The binder covered a patch of the regulatory protein RecX from an Acidobacteriota bacterium, made up of an alanine- and leucine-rich helix face, the charged loop that follows it, and parts of a neighbouring loop and helices. The binder itself was a 64-residue minibinder with three helices. All structures were computed, and every effect on binding described here is an estimate from those models that has not been tested by experiment.

Target sequence, which may be a single domain of the protein: MADAYAAGLAMLARRELSTAQVRQRLARKGFGPDAAEDAVERLRRAGALDDERTARLLARRSAHVRMHGRQRAVRELQQRGIGPDLARRAVEAEYGQLDEQEMLEQALVRRLDGPLDSRAALRRTYQRLVRQGFDAAAVLAALRRHEAHGSDDGAD

Starting binder sequence: MDEEFEEILDRIIRVFRAAMPEFNGELDELERRYRERLNASGLSKEERYDILDELVEEFLALAA

Predicted structure:
Amino acid sequence: MADAYAAGLAMLARRELSTAQVRQRLARKGFGPDAAEDAVERLRRAGALDDERTARLLARRSAHVRMHGRQRAVRELQQRGIGPDLARRAVEAEYGQLDEQEMLEQALVRRLDGPLDSRAALRRTYQRLVRQGFDAAAVLAALRRHEAHGSDDGAD
Amino acid sequence: MDEEFEEILDRIIRVFRAAMPEFNGELDELERRYRERLNASGLSKEERYDILDELVEEFLALAA
């Protein structure tokens, strides 16, 4: 506990953390606010701590590993202590390179837990995809396409 | 080497090179050794995490 800088360095080596997260973890380890802030500033000056880099890496993970929609990605970055403007910019930068409709279709197919043959099934799937962060209007459009395709034999 | 472990290794190296530029020679040697260990065939995921934890401790000891 004698050196907040060394503690912060060890934290950063073991996982991606924002400035806010490092500050919080140093406080939890018992460092006073002046010692924690000094360590944070030294870590930032050295380049070991960098919220823009962290935001970019978290957005990339959300898109490619977690397969979450934009809205959830922004919330998750903010929950990690990334400021609102930086979180939105990082998610836009990463997700703007992606085919959003293709991502939604892949998420829809992966997250189906049964046929979309009832209003209850449609509502459950809608709620699941919106909870995963996809745009509600886009989700509705995708569900209408799957409902119509799945019932193209018949009128209602 | 598994892309997941390559990313973890790259983060560890990045953090310590930023914080300890005066030890670049020692960091280069430790990086070389640990990449060789991580590239060995037959390692479990748990063994690879243990090797990465050892590297972090080596770098922290170097800073002491």

In the starting model, the binder's first helix supplied most of the contacts. Its Arg11 hydrogen-bonded to the target's backbone, while Ile12, Val15, Phe16 and Ala19 lay against the target helix bearing Leu9, Leu12 and Ala13. Binder Ala18 rested on the target's Gly47 and Ala48. Binder Arg14 formed a salt bridge with target Glu16 and lay against the like-charged target Arg53. From the third helix, binder Val56 touched target Ala13 and Arg14, and binder Glu57 paired with that same arginine. Each variant carried one swap and was compared with the running best, initially this design.

The first variant changed binder phenylalanine 16 to tryptophan and was expected to be a much weaker binder. Phe16, on the first helix, had lain against target Leu9 and Ala13, whereas the tryptophan variant could not be placed reliably on the target. The larger indole ring may have been too bulky for the space between the helices.

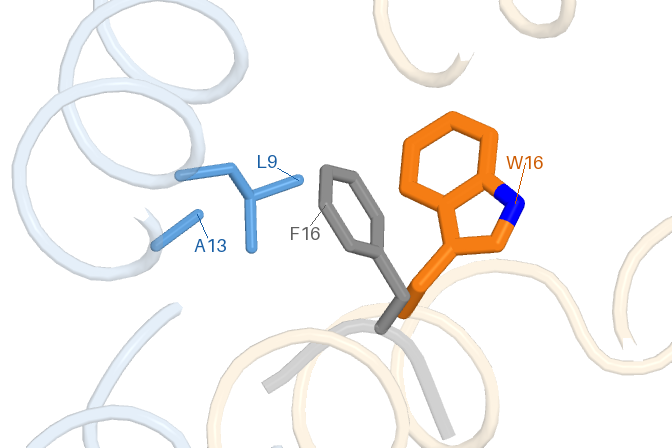
Binder phenylalanine 16 to tryptophan beside target Leu9 and Ala13, with the old side chain in gray, the new one in orange and target residues in blue, as in all close-ups. Throughout, dashed lines are the polar contacts of just the one model drawn; the description keeps to bonds found in a majority of the models.

With binder arginine 11 changed to phenylalanine, the modelled interface deteriorated sharply. The arginine had donated hydrogen bonds to the backbone of target Ala13 and Arg14 and had extended along Arg15 and Glu16. No dependable complex emerged with phenylalanine. Exposed carbonyl groups at the end of a helix suit a positively charged hydrogen-bond donor, a role that a phenyl ring cannot fill.

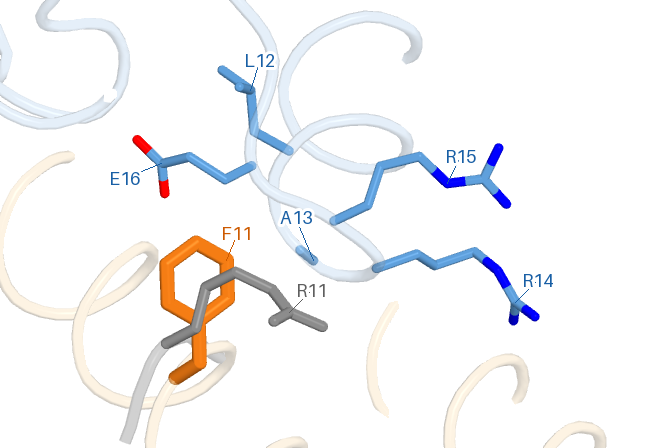
Binder arginine 11 to phenylalanine, shown with target Leu12, Ala13, Arg14, Arg15 and Glu16.

Swapping binder alanine 19 to isoleucine made predicted binding far weaker. The methyl group of Ala19, late in the first helix, had touched target Leu9, and with isoleucine the binder's position became uncertain. A side chain that branches so close to the backbone plausibly needed more room than the site offered.

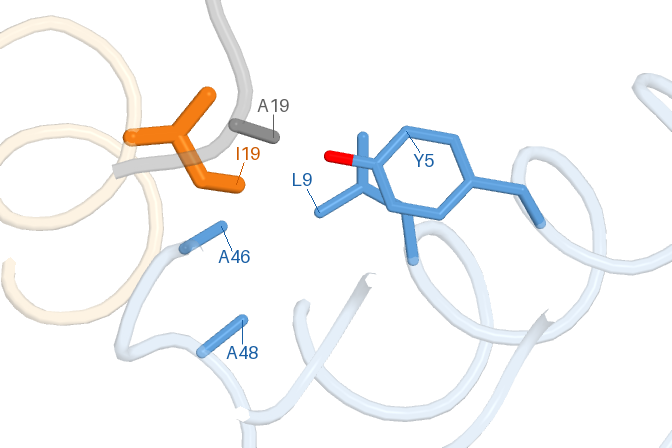
Binder alanine 19 to isoleucine, shown with target Tyr5, Leu9, Ala46 and Ala48.

The next swap, binder alanine 19 to methionine, was also greatly inferior by the score. The model again failed to settle on a bound arrangement, leaving no dependable counterpart to the alanine's contact with target Leu9. Methionine is unbranched and flexible, so the result pointed to size more than to branching.

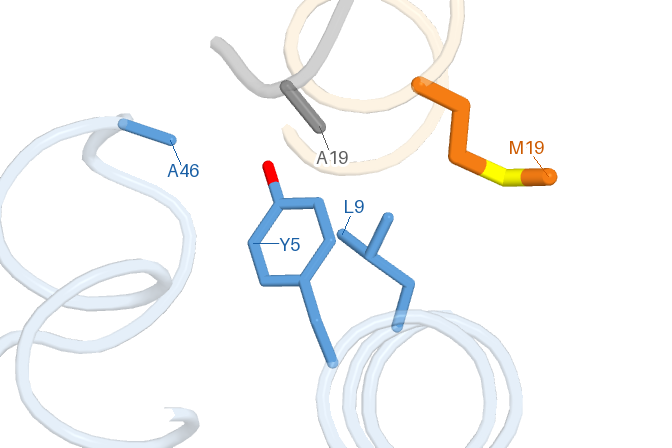
Binder alanine 19 to methionine, shown with target Tyr5, Leu9 and Ala46.

Binder alanine 19 to leucine gave a variant expected to bind much more weakly. Where alanine had fitted against target Leu9, leucine yielded no trustworthy placement. Leucine is well suited to helices, which made crowding a likelier cause than a poorly formed helix. The starting design remained the running best.

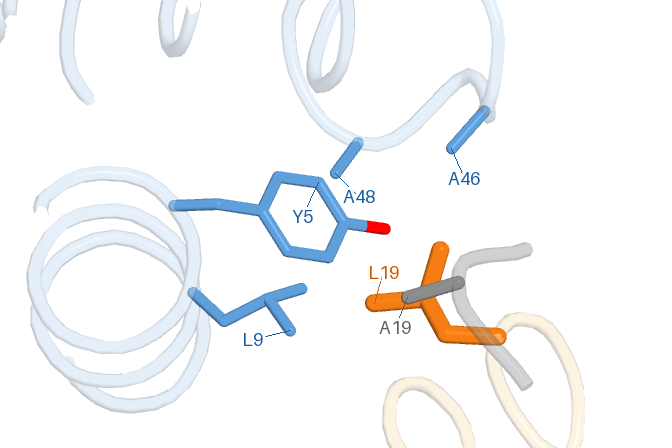
Binder alanine 19 to leucine, shown with target Tyr5, Leu9, Ala46 and Ala48.

When binder valine 56 was changed to isoleucine, the modelled interface improved. Ile56, on the third helix, kept the valine's contacts with target Ala13 and Arg14 and also reached Ala10, although binder Val15 lost touch with target Ala13. The extra carbon probably filled space above the small alanine side chains and buried more nonpolar surface. This variant became the running best, and Ile56 was carried forward.

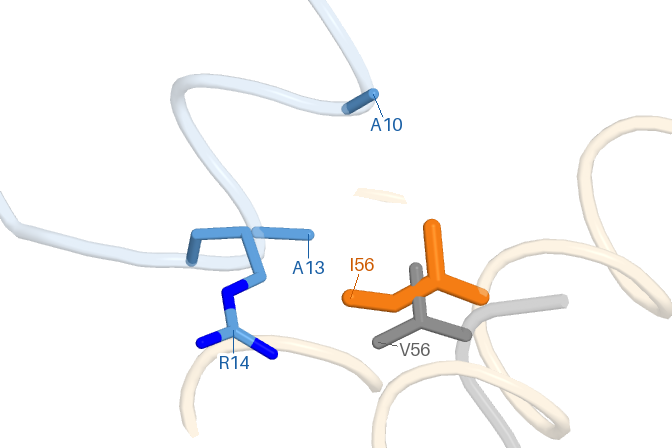
Binder valine 56 to isoleucine, shown with target Ala10, Ala13 and Arg14.

Changing binder glutamate 7 to glutamine left predicted binding about the same. Neither side chain made a lasting contact with the target from this first-helix position, so the loss of charge apparently mattered little. Elsewhere, binder Val15 and Phe16 gained contact with target Ala13, and binder Leu60 with target Ala10, but these shifts brought no clear benefit. The swap was not kept.

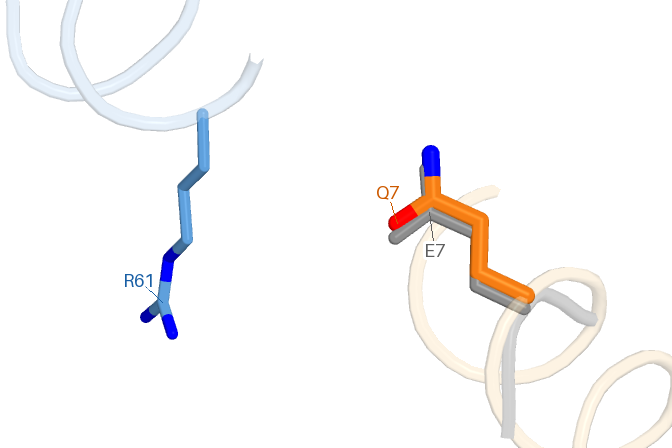
Binder glutamate 7 to glutamine, shown with target Arg61.

Binder alanine 19 to leucine was then tried in the design carrying Ile56, and it was far inferior by the score. As before, a model with alanine against target Leu9 gave way to one with no credible binding position. The added packing on the third helix evidently did not compensate for a large residue here.

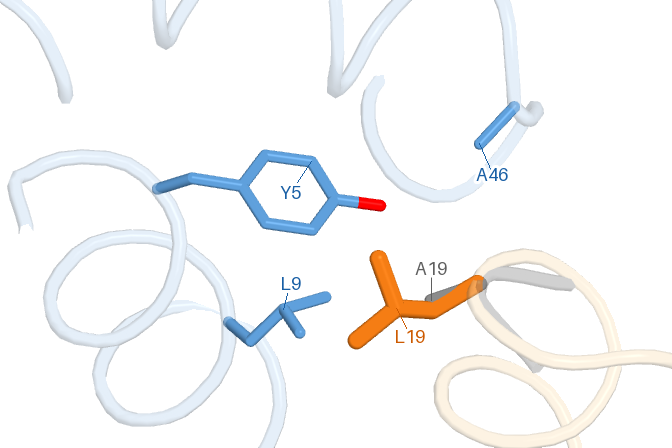
Binder alanine 19 to leucine, with the variant laid onto the earlier design's pose beside target Tyr5, Leu9 and Ala46.

On the second helix, binder glutamate 36 to alanine scored about level with the running best. Neither residue engaged the target consistently. Both are comfortable in a helix, and the charge seemed dispensable this far from the interface. Glu36 was retained.

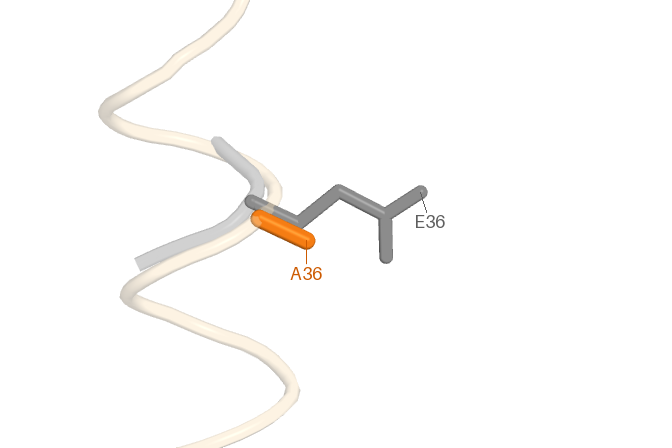
Binder glutamate 36 to alanine, with no target residue near enough to be drawn.

The variant with binder arginine 11 changed to leucine was expected to be a far weaker binder. In the running best, the arginine had hydrogen-bonded to the backbone of target Leu12, Ala13 and Arg14 and had lain along Arg15 and Glu16. With leucine, the docking was unreliable. As with phenylalanine, a nonpolar side chain probably left those backbone groups without a partner.

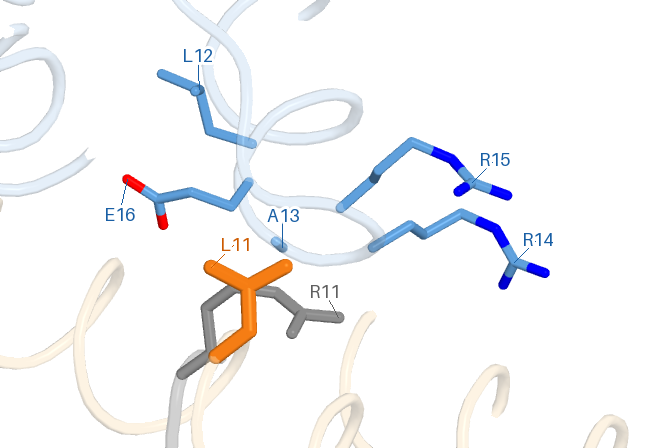
Binder arginine 11 to leucine, shown with target Leu12, Ala13, Arg14, Arg15 and Glu16.

The swap of binder leucine 27 to isoleucine was superior by the score. This second-helix position had no persistent contact with the target before or after, so the contacts did not explain the gain. A change in the binder's internal packing was one possibility. The variant became the running best, carrying both Ile27 and Ile56.

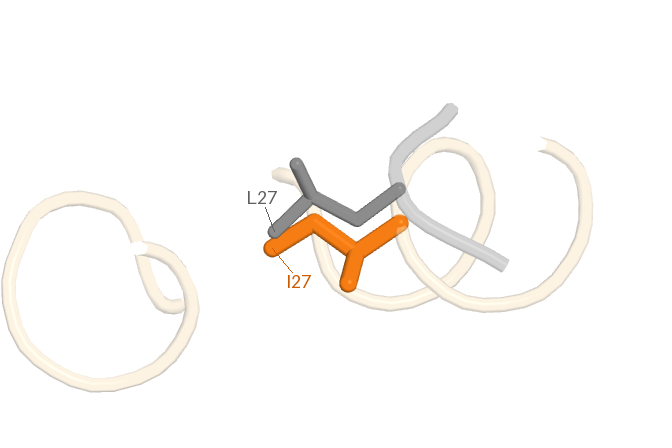
Binder leucine 27 to isoleucine, with no target residue within drawing range.

At the adjacent position, binder aspartate 28 to serine made no appreciable difference to predicted binding. Both side chains stayed clear of the target, and exchanging one small polar residue for another presumably disturbed little. Asp28 stayed in place.

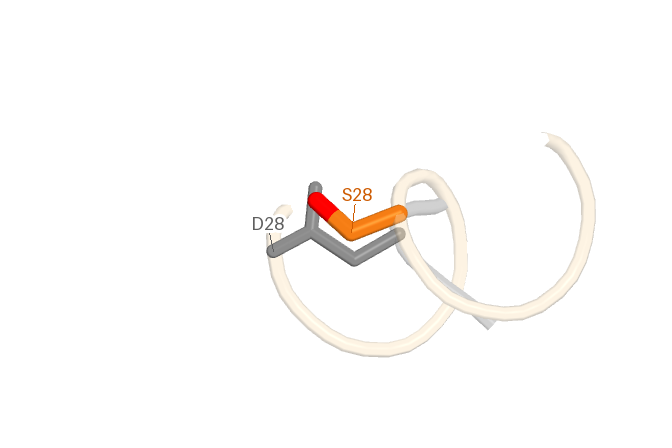
Binder aspartate 28 to serine, with no target residue close enough to appear.

The modelled interface neither improved nor deteriorated noticeably with binder methionine 20 to leucine. This residue sat in the loop after the first helix and, although next to Ala19, made no steady contact with the target in either form. The two side chains are similar in size and both nonpolar, which may explain the tolerance. The running best was unchanged.

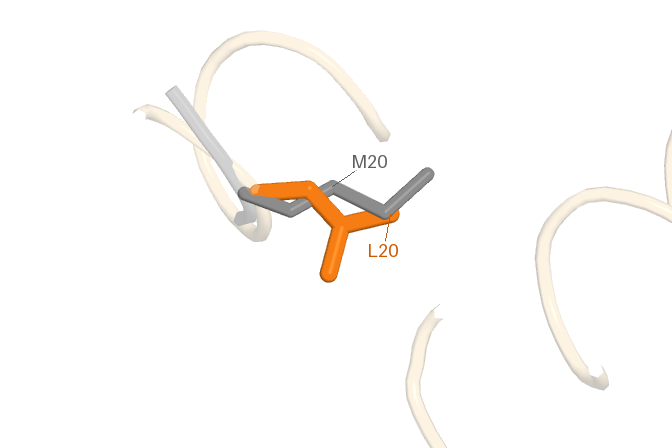
Binder methionine 20 to leucine, with no target residue nearby to draw.

Predicted binding was much weaker after binder leucine 60 was changed to alanine. From the third helix, the leucine had only grazed target Ala6, Leu9 and Ala10. Alanine kept just the faint contact with Ala6, and binder Ala18 lost its contact with target Gly47. The effect was larger than such light contacts suggested, so Leu60 may also have sealed the edge of the nonpolar patch or supported the binder's own helices.

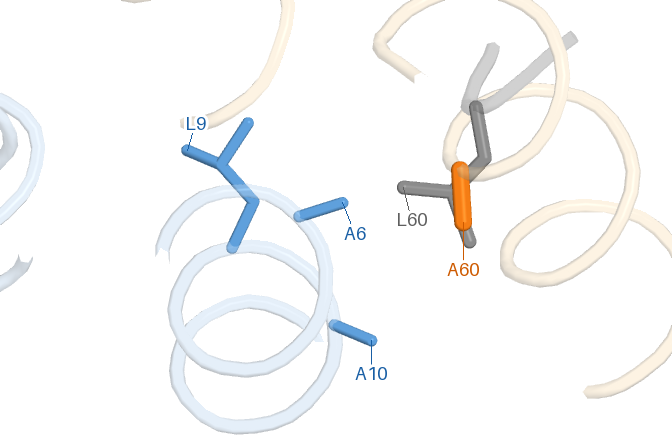
Binder leucine 60 to alanine, shown with target Ala6, Leu9 and Ala10.

Binder isoleucine 12 to valine ranked far below the running best by the score. Ile12, on the first helix, had rested on target Ala13, and shortening it by one carbon left the bound arrangement uncertain. Because alanine protrudes so little, the binder probably needed the longer side chain to close the gap.

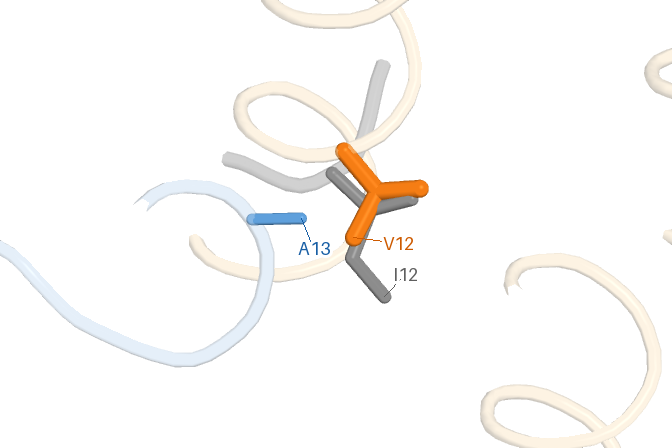
Binder isoleucine 12 to valine, shown with target Ala13.

With binder arginine 11 changed to serine, the modelled interface deteriorated greatly. Serine hydrogen-bonded to the backbone of target Leu12 and Ala13, but lacked the arginine's bond to target Arg14 and its packing along Ala13, Arg15 and Glu16. Binder Val15 regained contact with target Ala13, while binder Arg14 parted from target Arg53 and binder Ala18 from target Ala48. Together with the phenylalanine and leucine variants, this suggested that neither bulk nor hydrogen bonding alone could replace arginine's combination of reach, charge and donor groups.

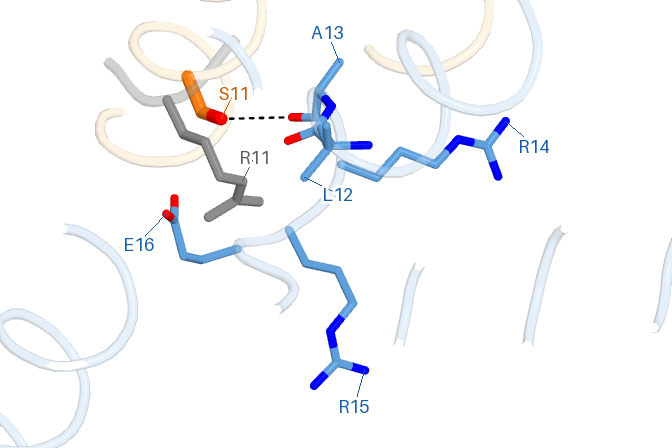
Binder arginine 11 to serine, shown with target Leu12, Ala13, Arg14, Arg15 and Glu16.

The best design overall combined valine 56 to isoleucine with leucine 27 to isoleucine. It was far superior to the starting design by the score, and its interface was predicted with confidence. In its model, binder Asp53 joined Glu57 in forming salt bridges with target Arg14, and Ile56 lay against target Ala13 and Arg14, though the contact with Ala10 was no longer evident.

Final binder sequence: MDEEFEEILDRIIRVFRAAMPEFNGEIDELERRYRERLNASGLSKEERYDILDELIEEFLALAA

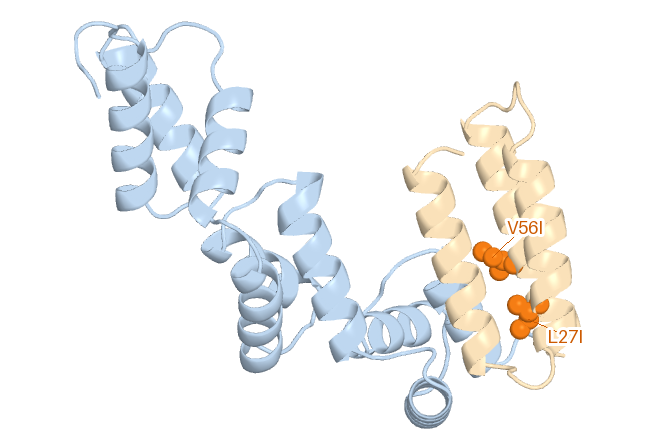
The whole final complex, with the target in pale blue, the binder in pale orange and the side chains that differ from the start as orange spheres.

Against this surface of RecX, the predictions favored arginine at binder position 11, bonding to the target backbone where the helix turns into the loop. They also favored closely fitted nonpolar residues over target Leu9, Ala10 and Ala13: isoleucine at binder positions 12 and 56, phenylalanine at 16, leucine at 60 and a small alanine at 19. Binder Val15 and Ala18 completed the packing, while binder Arg14 met target Glu16 and binder Asp53 and Glu57 met target Arg14, although these binder positions were not varied. Away from the interface, isoleucine was preferred at binder position 27, and the swaps tried at 7, 20, 28 and 36 made little difference. The models argued against replacing Arg11 with a nonpolar or short side chain, enlarging position 16 or 19, and shortening position 12 or 60.